The target is the putative 6-carboxy-5,6,7,8-tetrahydropterin synthase (QueD) of Pyrococcus abyssi.

Target sequence (residues cited without a prefix): MKRVVSIKRRIYWTKEFDSSHFLELEYESKCRRLHGHTYRVEVEIEGEPNEHGMIFDFNHLSELIKTLDHKVIVSEKWVRYEEGYVLIEKNDKLLKLPRSEVVVIDKPNVTAEYIAEWISERILENAGENVREIRVRVWEDPRSYAEITLTLKPQGS

Starting antibody Fv (heavy chain H: and light chain L:, each numbered sequentially): VH: QVQLVESGGGVVQPGRSLRLSCTASGFIFSGHRMHWVRQAPAKGLEWVATISTDASQKQYADSVEGRFTFSRDNSQDTLYLQLNSLRPEDTAVYYCAKIWVHNEWYFDVWGQGTMVTVSS VL: AIRMTQSPSSFSASTGDRVTITCRASDGISNYVAWYQQKSGKAPKFLIYKASTLQVGVPSRFSGSGSGTDFTLTINSLQSEDFATYYCQQLYSYPLTFGQGTRVEIT

Modelled complex:
Amino acid sequence: MKRVVSIKRRIYWTKEFDSSHFLELEYESKCRRLHGHTYRVEVEIEGEPNEHGMIFDFNHLSELIKTLDHKVIVSEKWVRYEEGYVLIEKNDKLLKLPRSEVVVIDKPNVTAEYIAEWISERILENAGENVREIRVRVWEDPRSYAEITLTLKPQGS
Amino acid sequence: QVQLVESGGGVVQPGRSLRLSCTASGFIFSGHRMHWVRQAPAKGLEWVATISTDASQKQYADSVEGRFTFSRDNSQDTLYLQLNSLRPEDTAVYYCAKIWVHNEWYFDVWGQGTMVTVSS
Amino acid sequence: AIRMTQSPSSFSASTGDRVTITCRASDGISNYVAWYQQKSGKAPKFLIYKASTLQVGVPSRFSGSGSGTDFTLTINSLQSEDFATYYCQQLYSYPLTFGQGTRVEIT
């Protein structure tokens, strides 16, 4: 028998980003107010090296997180567009912010779970056939995180 | 990778209908707003319609409003465009396309297109 | 709707030439412009967003510039694969609109 049965390869990447948001909740909570976090995102990707010797290019991860950094994150459900502005109406708020200061996500709320889903979906779009698993953790504070794991089928015909 | 494949084009007489389809793969379809863009022969590009992730928000170009209906089936990763009351000026290659981020409206992935010809 | 006017509508060039295509918006659109390349019989290919940011994988010979109403796409040393039609698109407001296209032909 061979001493080595299989090789699994995984990369890890992490970055902090500063964003503000609020939650849509049917009950009273301070989370309904506009507030900020220093988020920490952790990304693990399992797969095989591609033709350049990489499982996934870390530069793509850095560029993706820049989309969120120093932005107000809002749900698509809450917005209208007025020329170069985003109008945000929800929870007795009416905000008019320059479009460059807002990131609108295609999710019904802006929880850590949905932010992690949104990130994982964008990572998947840049993943080659060499990638087998994508794992994303989003920490809202030092003690709690939400995690999304995508397990990918081998590309078949 | 990320792939969009249109189908359902053909040759039809004015006033008739067609239903176009677009099948998606390689990304989480239910998490993306989708679009149709068309191109008349030897002409430029024209945005046609957009649909939200849950199909609750739809918007159409003035040239097709009231005649075209955009829908989606997230369980089958498929878009539909119903083309009613077709006119000769609707003759075009029809592309499905997606955007990167909801408030960044550039089309980062396009299908190959399906041809619709409306003539007598 | 915001009109996008490209110029020229076509021109001939040789490999190695510097090519400049202009796009003018009917209203101020800040830097909300994208550029696409389309080869005959194929779907458009995304090149540039926010006037000047290259998509990953686009050769560095392509560049974009401009703000407000006037935008340019530049190809610094035209290659044989660059003979195509180029479109600008405003991404400032719905309805999304494209320029009429600029066809770059071989001399």

All structures and effects reported here are predictions from a structural model, plausible but not verified by experiment.

In round 1, H:N103L+L:V56H+L:Y92D ranks far lower than the starting design, which remains the current lead. Before mutation, H:Asn103 in CDR-H3 lies against Tyr81 and Val104 and hydrogen-bonds to Arg99 and the backbone of Val102 and Val104. L:Val56 in CDR-L2 touches His60, and L:Tyr92 in CDR-L3 covers Glu83 and Gly84. The variant cannot be placed reliably on the target. Leucine lacks asparagine's hydrogen-bonding amide, which may matter, but the mutations cannot be judged separately.

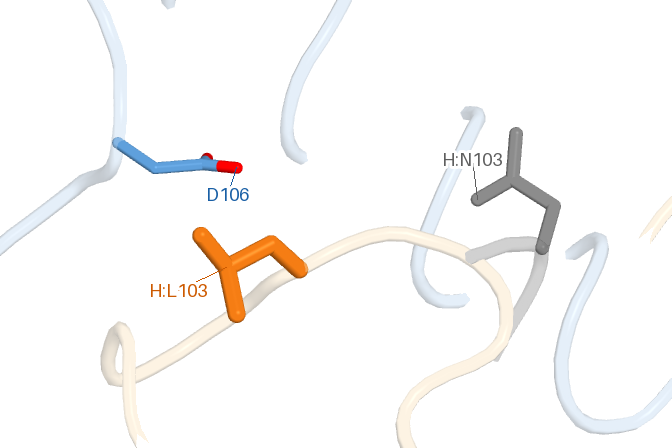
H:N103L near Asp106, with the previous binder overlaid on the new pose; the old side chain is gray, the new one orange and target residues blue. The close-ups each come from a single predicted structure, whose polar contacts are dashed; the text goes by what most predictions agree on, which may be fewer bonds.

Round 2 tests L:Y92P alone, and it is predicted to be strongly deleterious. Besides covering Glu83 and Gly84, the tyrosine hydrogen-bonds to Arg99 through its backbone. With proline, no dependable binding mode emerges. Its ring restricts the main chain and may distort the stretch of CDR-L3 that meets Arg99.

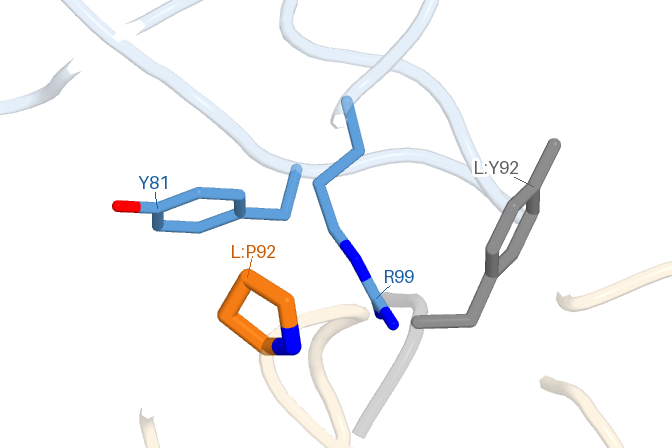
L:Y92P with Tyr81 and Arg99, the previous binder overlaid on the new pose.

In round 3, H:N103V+L:D27M+L:Y32D is predicted to destabilize the complex severely. In the current lead, L:Asp27 in CDR-L1 has no persistent partner, while L:Tyr32 in the same loop rests against Arg99. The variant's position is too uncertain to assign contacts. Loss of that aromatic surface or of the H:Asn103 amide could account for the result.

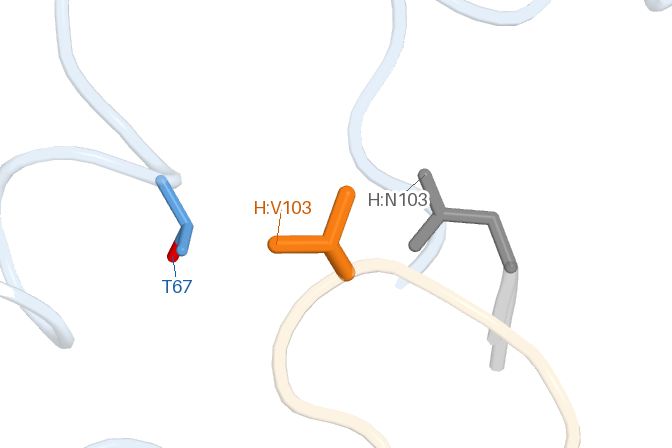
H:N103V with Thr67, the previous binder overlaid on the new pose.

Round 4 introduces H:H102Q+H:V109Y+L:D27K, which ranks slightly higher and becomes the current lead. L:Lys27 forms a salt bridge with Glu83, putting a complementary charge where there was an unengaged acid. In CDR-H3, H:Gln102 keeps the histidine's packing against Val104 and Asp106 but gives up its hydrogen bonds and packing with Glu76 and Tyr81. H:Tyr109 grazes Asn126, where valine made no lasting contact, and framework residue H:Val2 leaves Glu125. The salt bridge may narrowly outweigh these losses, although its contribution is not isolated.

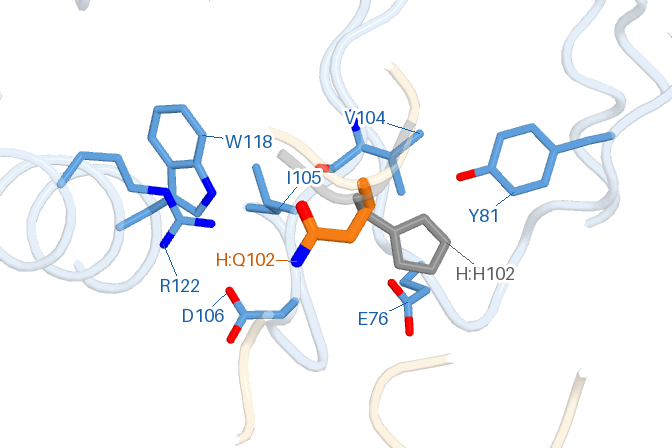
H:H102Q among target residues including Glu76, Tyr81, Val104 and Asp106.

In round 5, H:G31W+H:N103V ranks far lower than the current lead. H:Gly31 in CDR-H1 sits just within reach of Asp106 and Arg122, and H:Asn103 hydrogen-bonds to the backbone of Arg99, Val102 and Val104. The variant has no well-defined orientation. Tryptophan may be too large for the glycine site, and valine's side chain cannot form hydrogen bonds, so either mutation could be responsible.

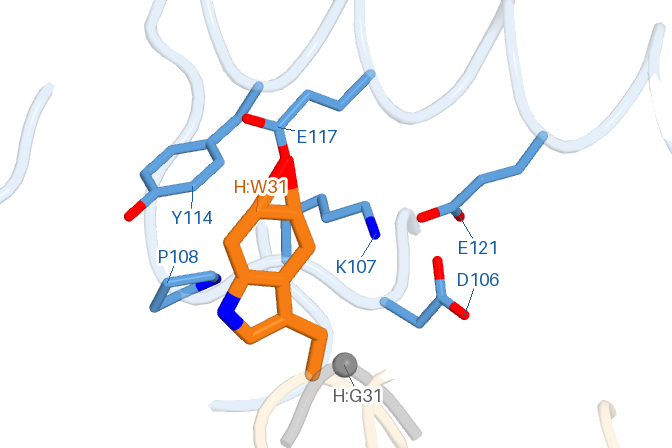
H:G31W with Asp106, Lys107, Pro108, Tyr114, Glu117 and Glu121, the previous binder overlaid on the new pose.

Round 6 combines H:T53Y+H:Q57M+L:Y92Q, which is predicted to stabilize the complex substantially, and all three mutations are carried forward. In CDR-H2, H:Thr53 reaches only Glu76. H:Tyr53 holds that residue through a backbone hydrogen bond and packing, and also spreads over Lys77, Asp106, Lys107 and Pro108. Nearby, H:Met57 lies against Lys77, whereas glutamine only brushed Val79. Proline rings and the aliphatic stems of lysines suit aromatic and other nonpolar groups, so broader packing is a plausible source of the joint gain.

L:Gln92 loses Gly84 but retains the Glu83 contact and the backbone bond to Arg99, suggesting that this position does not require a ring. Elsewhere, H:Arg33 gains a backbone hydrogen bond to Asp106, while H:Trp100 and H:Asn103 lose some packing.

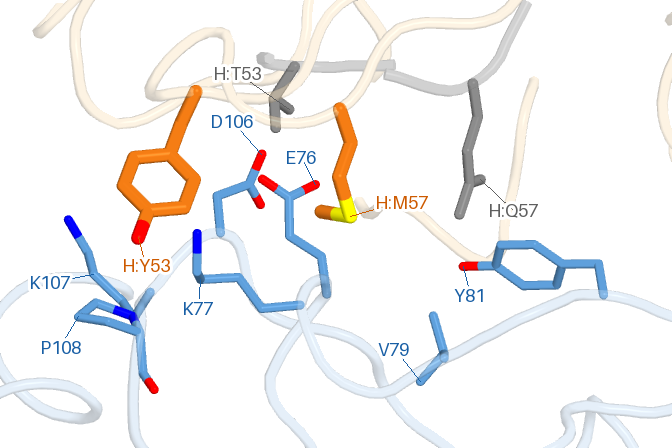
H:T53Y+H:Q57M with Glu76, Lys77, Val79, Tyr81 and Asp106 to Pro108.

In round 7, H:D108H is predicted to be neutral and is not retained. H:Asp108 in CDR-H3 lies close to the similarly charged Glu125, and histidine removes that pairing without finding a partner of its own. H:Trp100 gains hydrogen bonds to Arg122 and Glu125, but H:Gly31 loses its bond to Arg122, H:Tyr53 leaves Lys77 and H:Val101 leaves Thr67. These changes may roughly cancel.

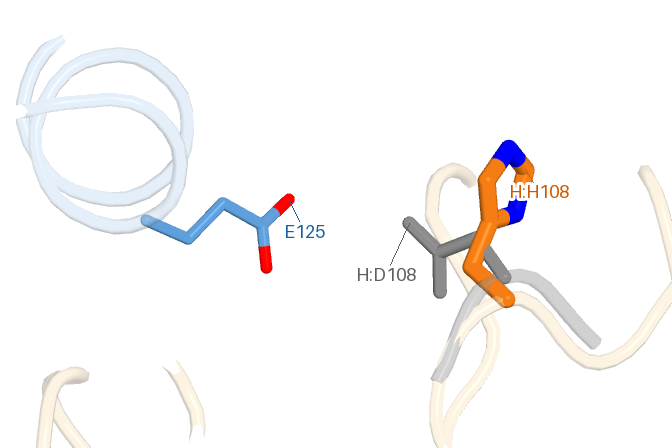
H:D108H beside Glu125.

Round 8 tests H:H32K, which is predicted to be highly deleterious. H:His32 in CDR-H1 rests against Arg122, and the lysine variant yields no trustworthy arrangement of the complex. Although Glu121 and Glu125 are nearby, replacing a ring with a flexible cation next to an arginine may both cost packing and introduce repulsion.

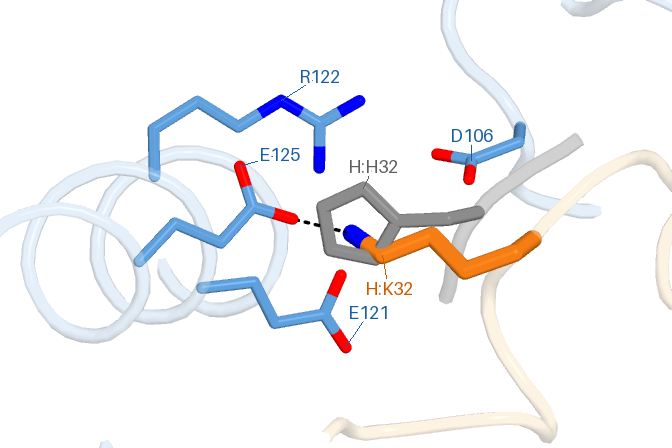
H:H32K with Asp106, Glu121, Arg122 and Glu125.

In round 9, H:H32Q ranks lower, leaving the current lead unchanged. Glutamine hydrogen-bonds to Glu125 but does not reproduce the histidine's packing against Arg122. H:Trp100 picks up contacts with that arginine, yet H:Ile28 leaves Leu150, and the backbone bonds from H:Gly31 to Arg122 and from H:Tyr53 to Glu76 disappear. A polar contact apparently does not compensate for the missing ring.

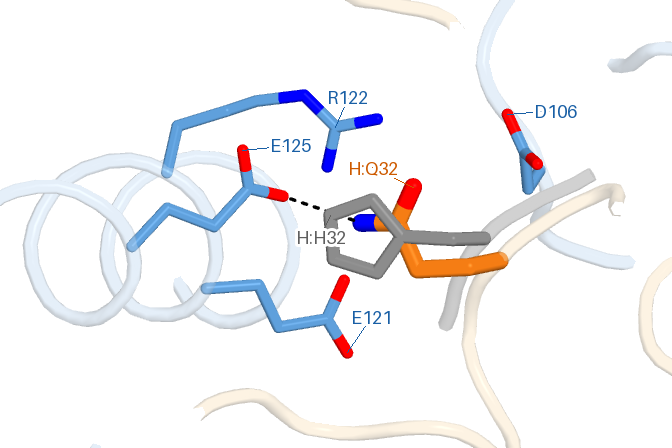
H:H32Q with Asp106, Glu121, Arg122 and Glu125.

Round 10 introduces H:H32Y, which is predicted to be beneficial and joins the current lead. Where histidine touched only Arg122, tyrosine lies along Glu121, Arg122 and Glu125, hydrogen-bonding to Glu125 and to the backbone of Glu121. A larger ring with a hydroxyl tip appears to supply both the packing and the polar contacts that this helix accepts. H:Trp100 also regains its hold on Arg122, while H:Asn103 trades its bond to Val102 for contact with Val103.

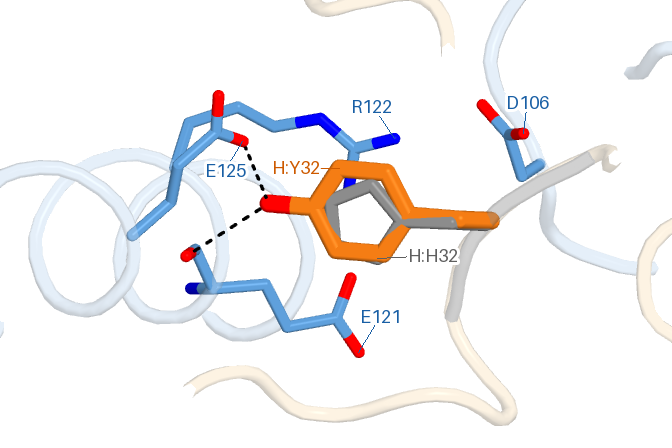
H:H32Y with Asp106, Glu121, Arg122 and Glu125.

In round 11, H:Y32S+H:V101M+H:N103E is predicted to destabilize the complex greatly. Serine removes the ring lying along the helix. In CDR-H3, methionine replaces a valine that fits against Thr67 and Trp118, and glutamate brings a charge to the site beside Val103. Each change could plausibly be costly, but the variant's placement is too doubtful for contacts to distinguish among them.

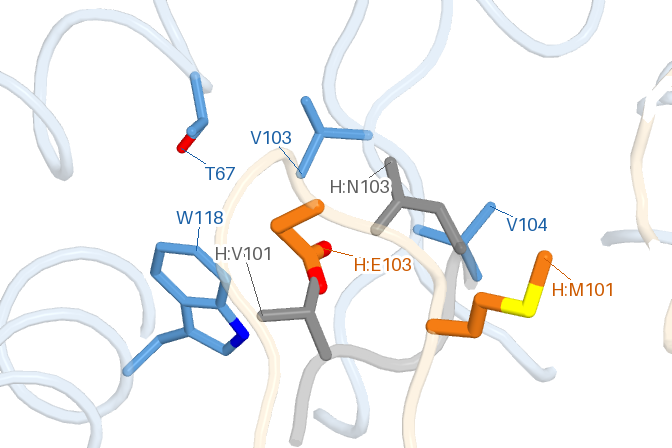
H:V101M+H:N103E with Thr67, Val103, Val104 and Trp118, the previous binder overlaid on the new pose.

Round 12 tests L:L91E, which ranks slightly lower and is set aside. This CDR-L3 position keeps its backbone hydrogen bond to Arg99, and glutamate adds a salt bridge to the same residue. Farther away, H:Gln1 gains peripheral contacts, but H:Tyr53 loses Lys77 and Pro108, and H:Val2 loses Glu125. The local contacts do not explain the decline. The cost of desolvating a carboxylate, or a small shift of the Fv, may offset the new ion pair.

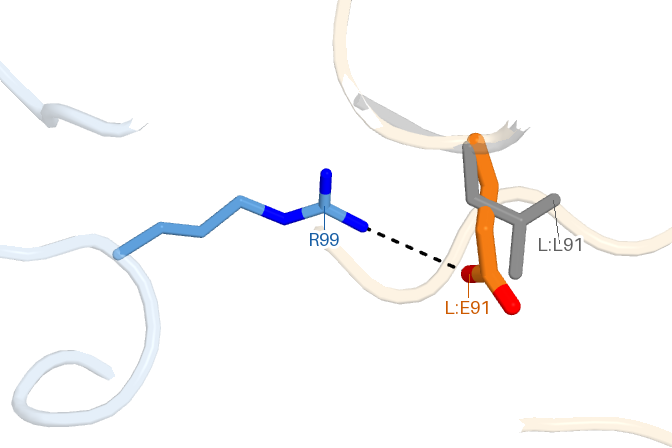
L:L91E beside Arg99.

In round 13, H:Y32N is predicted to be deleterious, so tyrosine stays. The shorter asparagine only skims Asp106, Arg122 and Glu125, without the tyrosine's packing or hydrogen bonds. As with glutamine here, H:Ile28 leaves Leu150, and H:Gly31 and H:Tyr53 lose backbone bonds to the target. This shared pattern suggests that a ring at H:32 helps seat both CDR-H1 and CDR-H2.

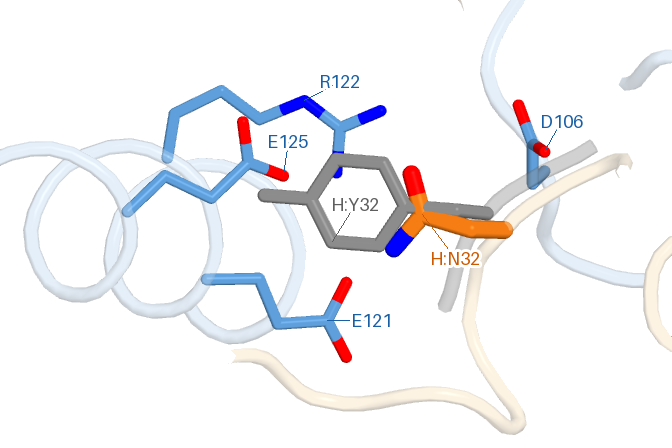
H:Y32N with Asp106, Glu121, Arg122 and Glu125.

In round 14, H:W105V ranks far lower than the current lead. H:Trp105 in CDR-H3 lies against Tyr81 and Arg99, whereas valine makes no sustained contact with the target. An indole offers a broad face to aromatic and cationic neighbors, which a small branched side chain probably cannot replace. The disturbance also spreads: H:Tyr32 loses packing with Glu125, H:Tyr53 leaves Lys77, and H:Asp54 approaches the similarly charged Glu76.

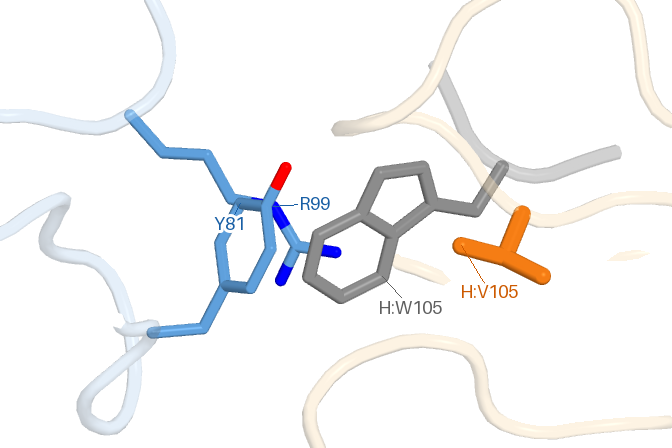
H:W105V with Tyr81 and Arg99.

The highest-ranked design is that of round 10. It carries H:H32Y+H:T53Y+H:Q57M+H:H102Q+H:V109Y+L:D27K+L:Y92Q, ranks far higher than the starting design and has a confidently modelled interface.

Its sequence is: VH: QVQLVESGGGVVQPGRSLRLSCTASGFIFSGYRMHWVRQAPAKGLEWVATISYDASMKQYADSVEGRFTFSRDNSQDTLYLQLNSLRPEDTAVYYCAKIWVQNEWYFDYWGQGTMVTVSS VL: AIRMTQSPSSFSASTGDRVTITCRASKGISNYVAWYQQKSGKAPKFLIYKASTLQVGVPSRFSGSGSGTDFTLTINSLQSEDFATYYCQQLQSYPLTFGQGTRVEIT

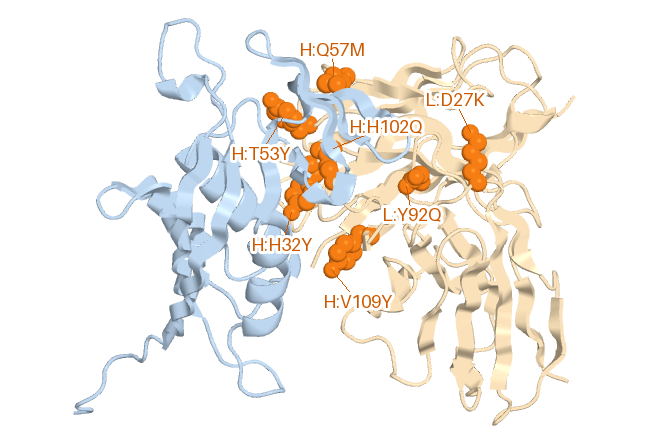
The whole final complex, with the target in pale blue, the binder in pale orange and side chains that differ from the start as orange spheres.

The predictions favor aromatic side chains at three heavy-chain sites. Tyrosine at H:32 covers Glu121, Arg122 and Glu125, and tryptophan at H:105 meets Tyr81 and Arg99, both preferences being supported by single mutations. Tyrosine at H:53 spans Glu76, Lys77 and Asp106 to Pro108, although it is tested only in combination. Around these, H:Ile28, H:Met57, H:Trp100 and H:Val101 provide nonpolar packing, and salt bridges link H:Arg33 to Glu76, H:Asp54 to Lys77, H:Lys98 to Glu125 and L:Lys27 to Glu83. The light chain holds Arg99 with the L:Tyr32 ring and the backbone of L:Leu91 and L:Gln92.

The predictions disfavor lysine or an amide side chain at H:32, valine at H:105 and proline at L:92. Asparagine is the cautious choice at H:103, since every variant replacing it ranks far lower, though always alongside other mutations. Charge matching alone appears insufficient: removing the acid at H:108 is neutral, and adding one at L:91 is slightly deleterious. On this charged surface, the modelled complex is best served by broad ring packing combined with hydrogen bonds.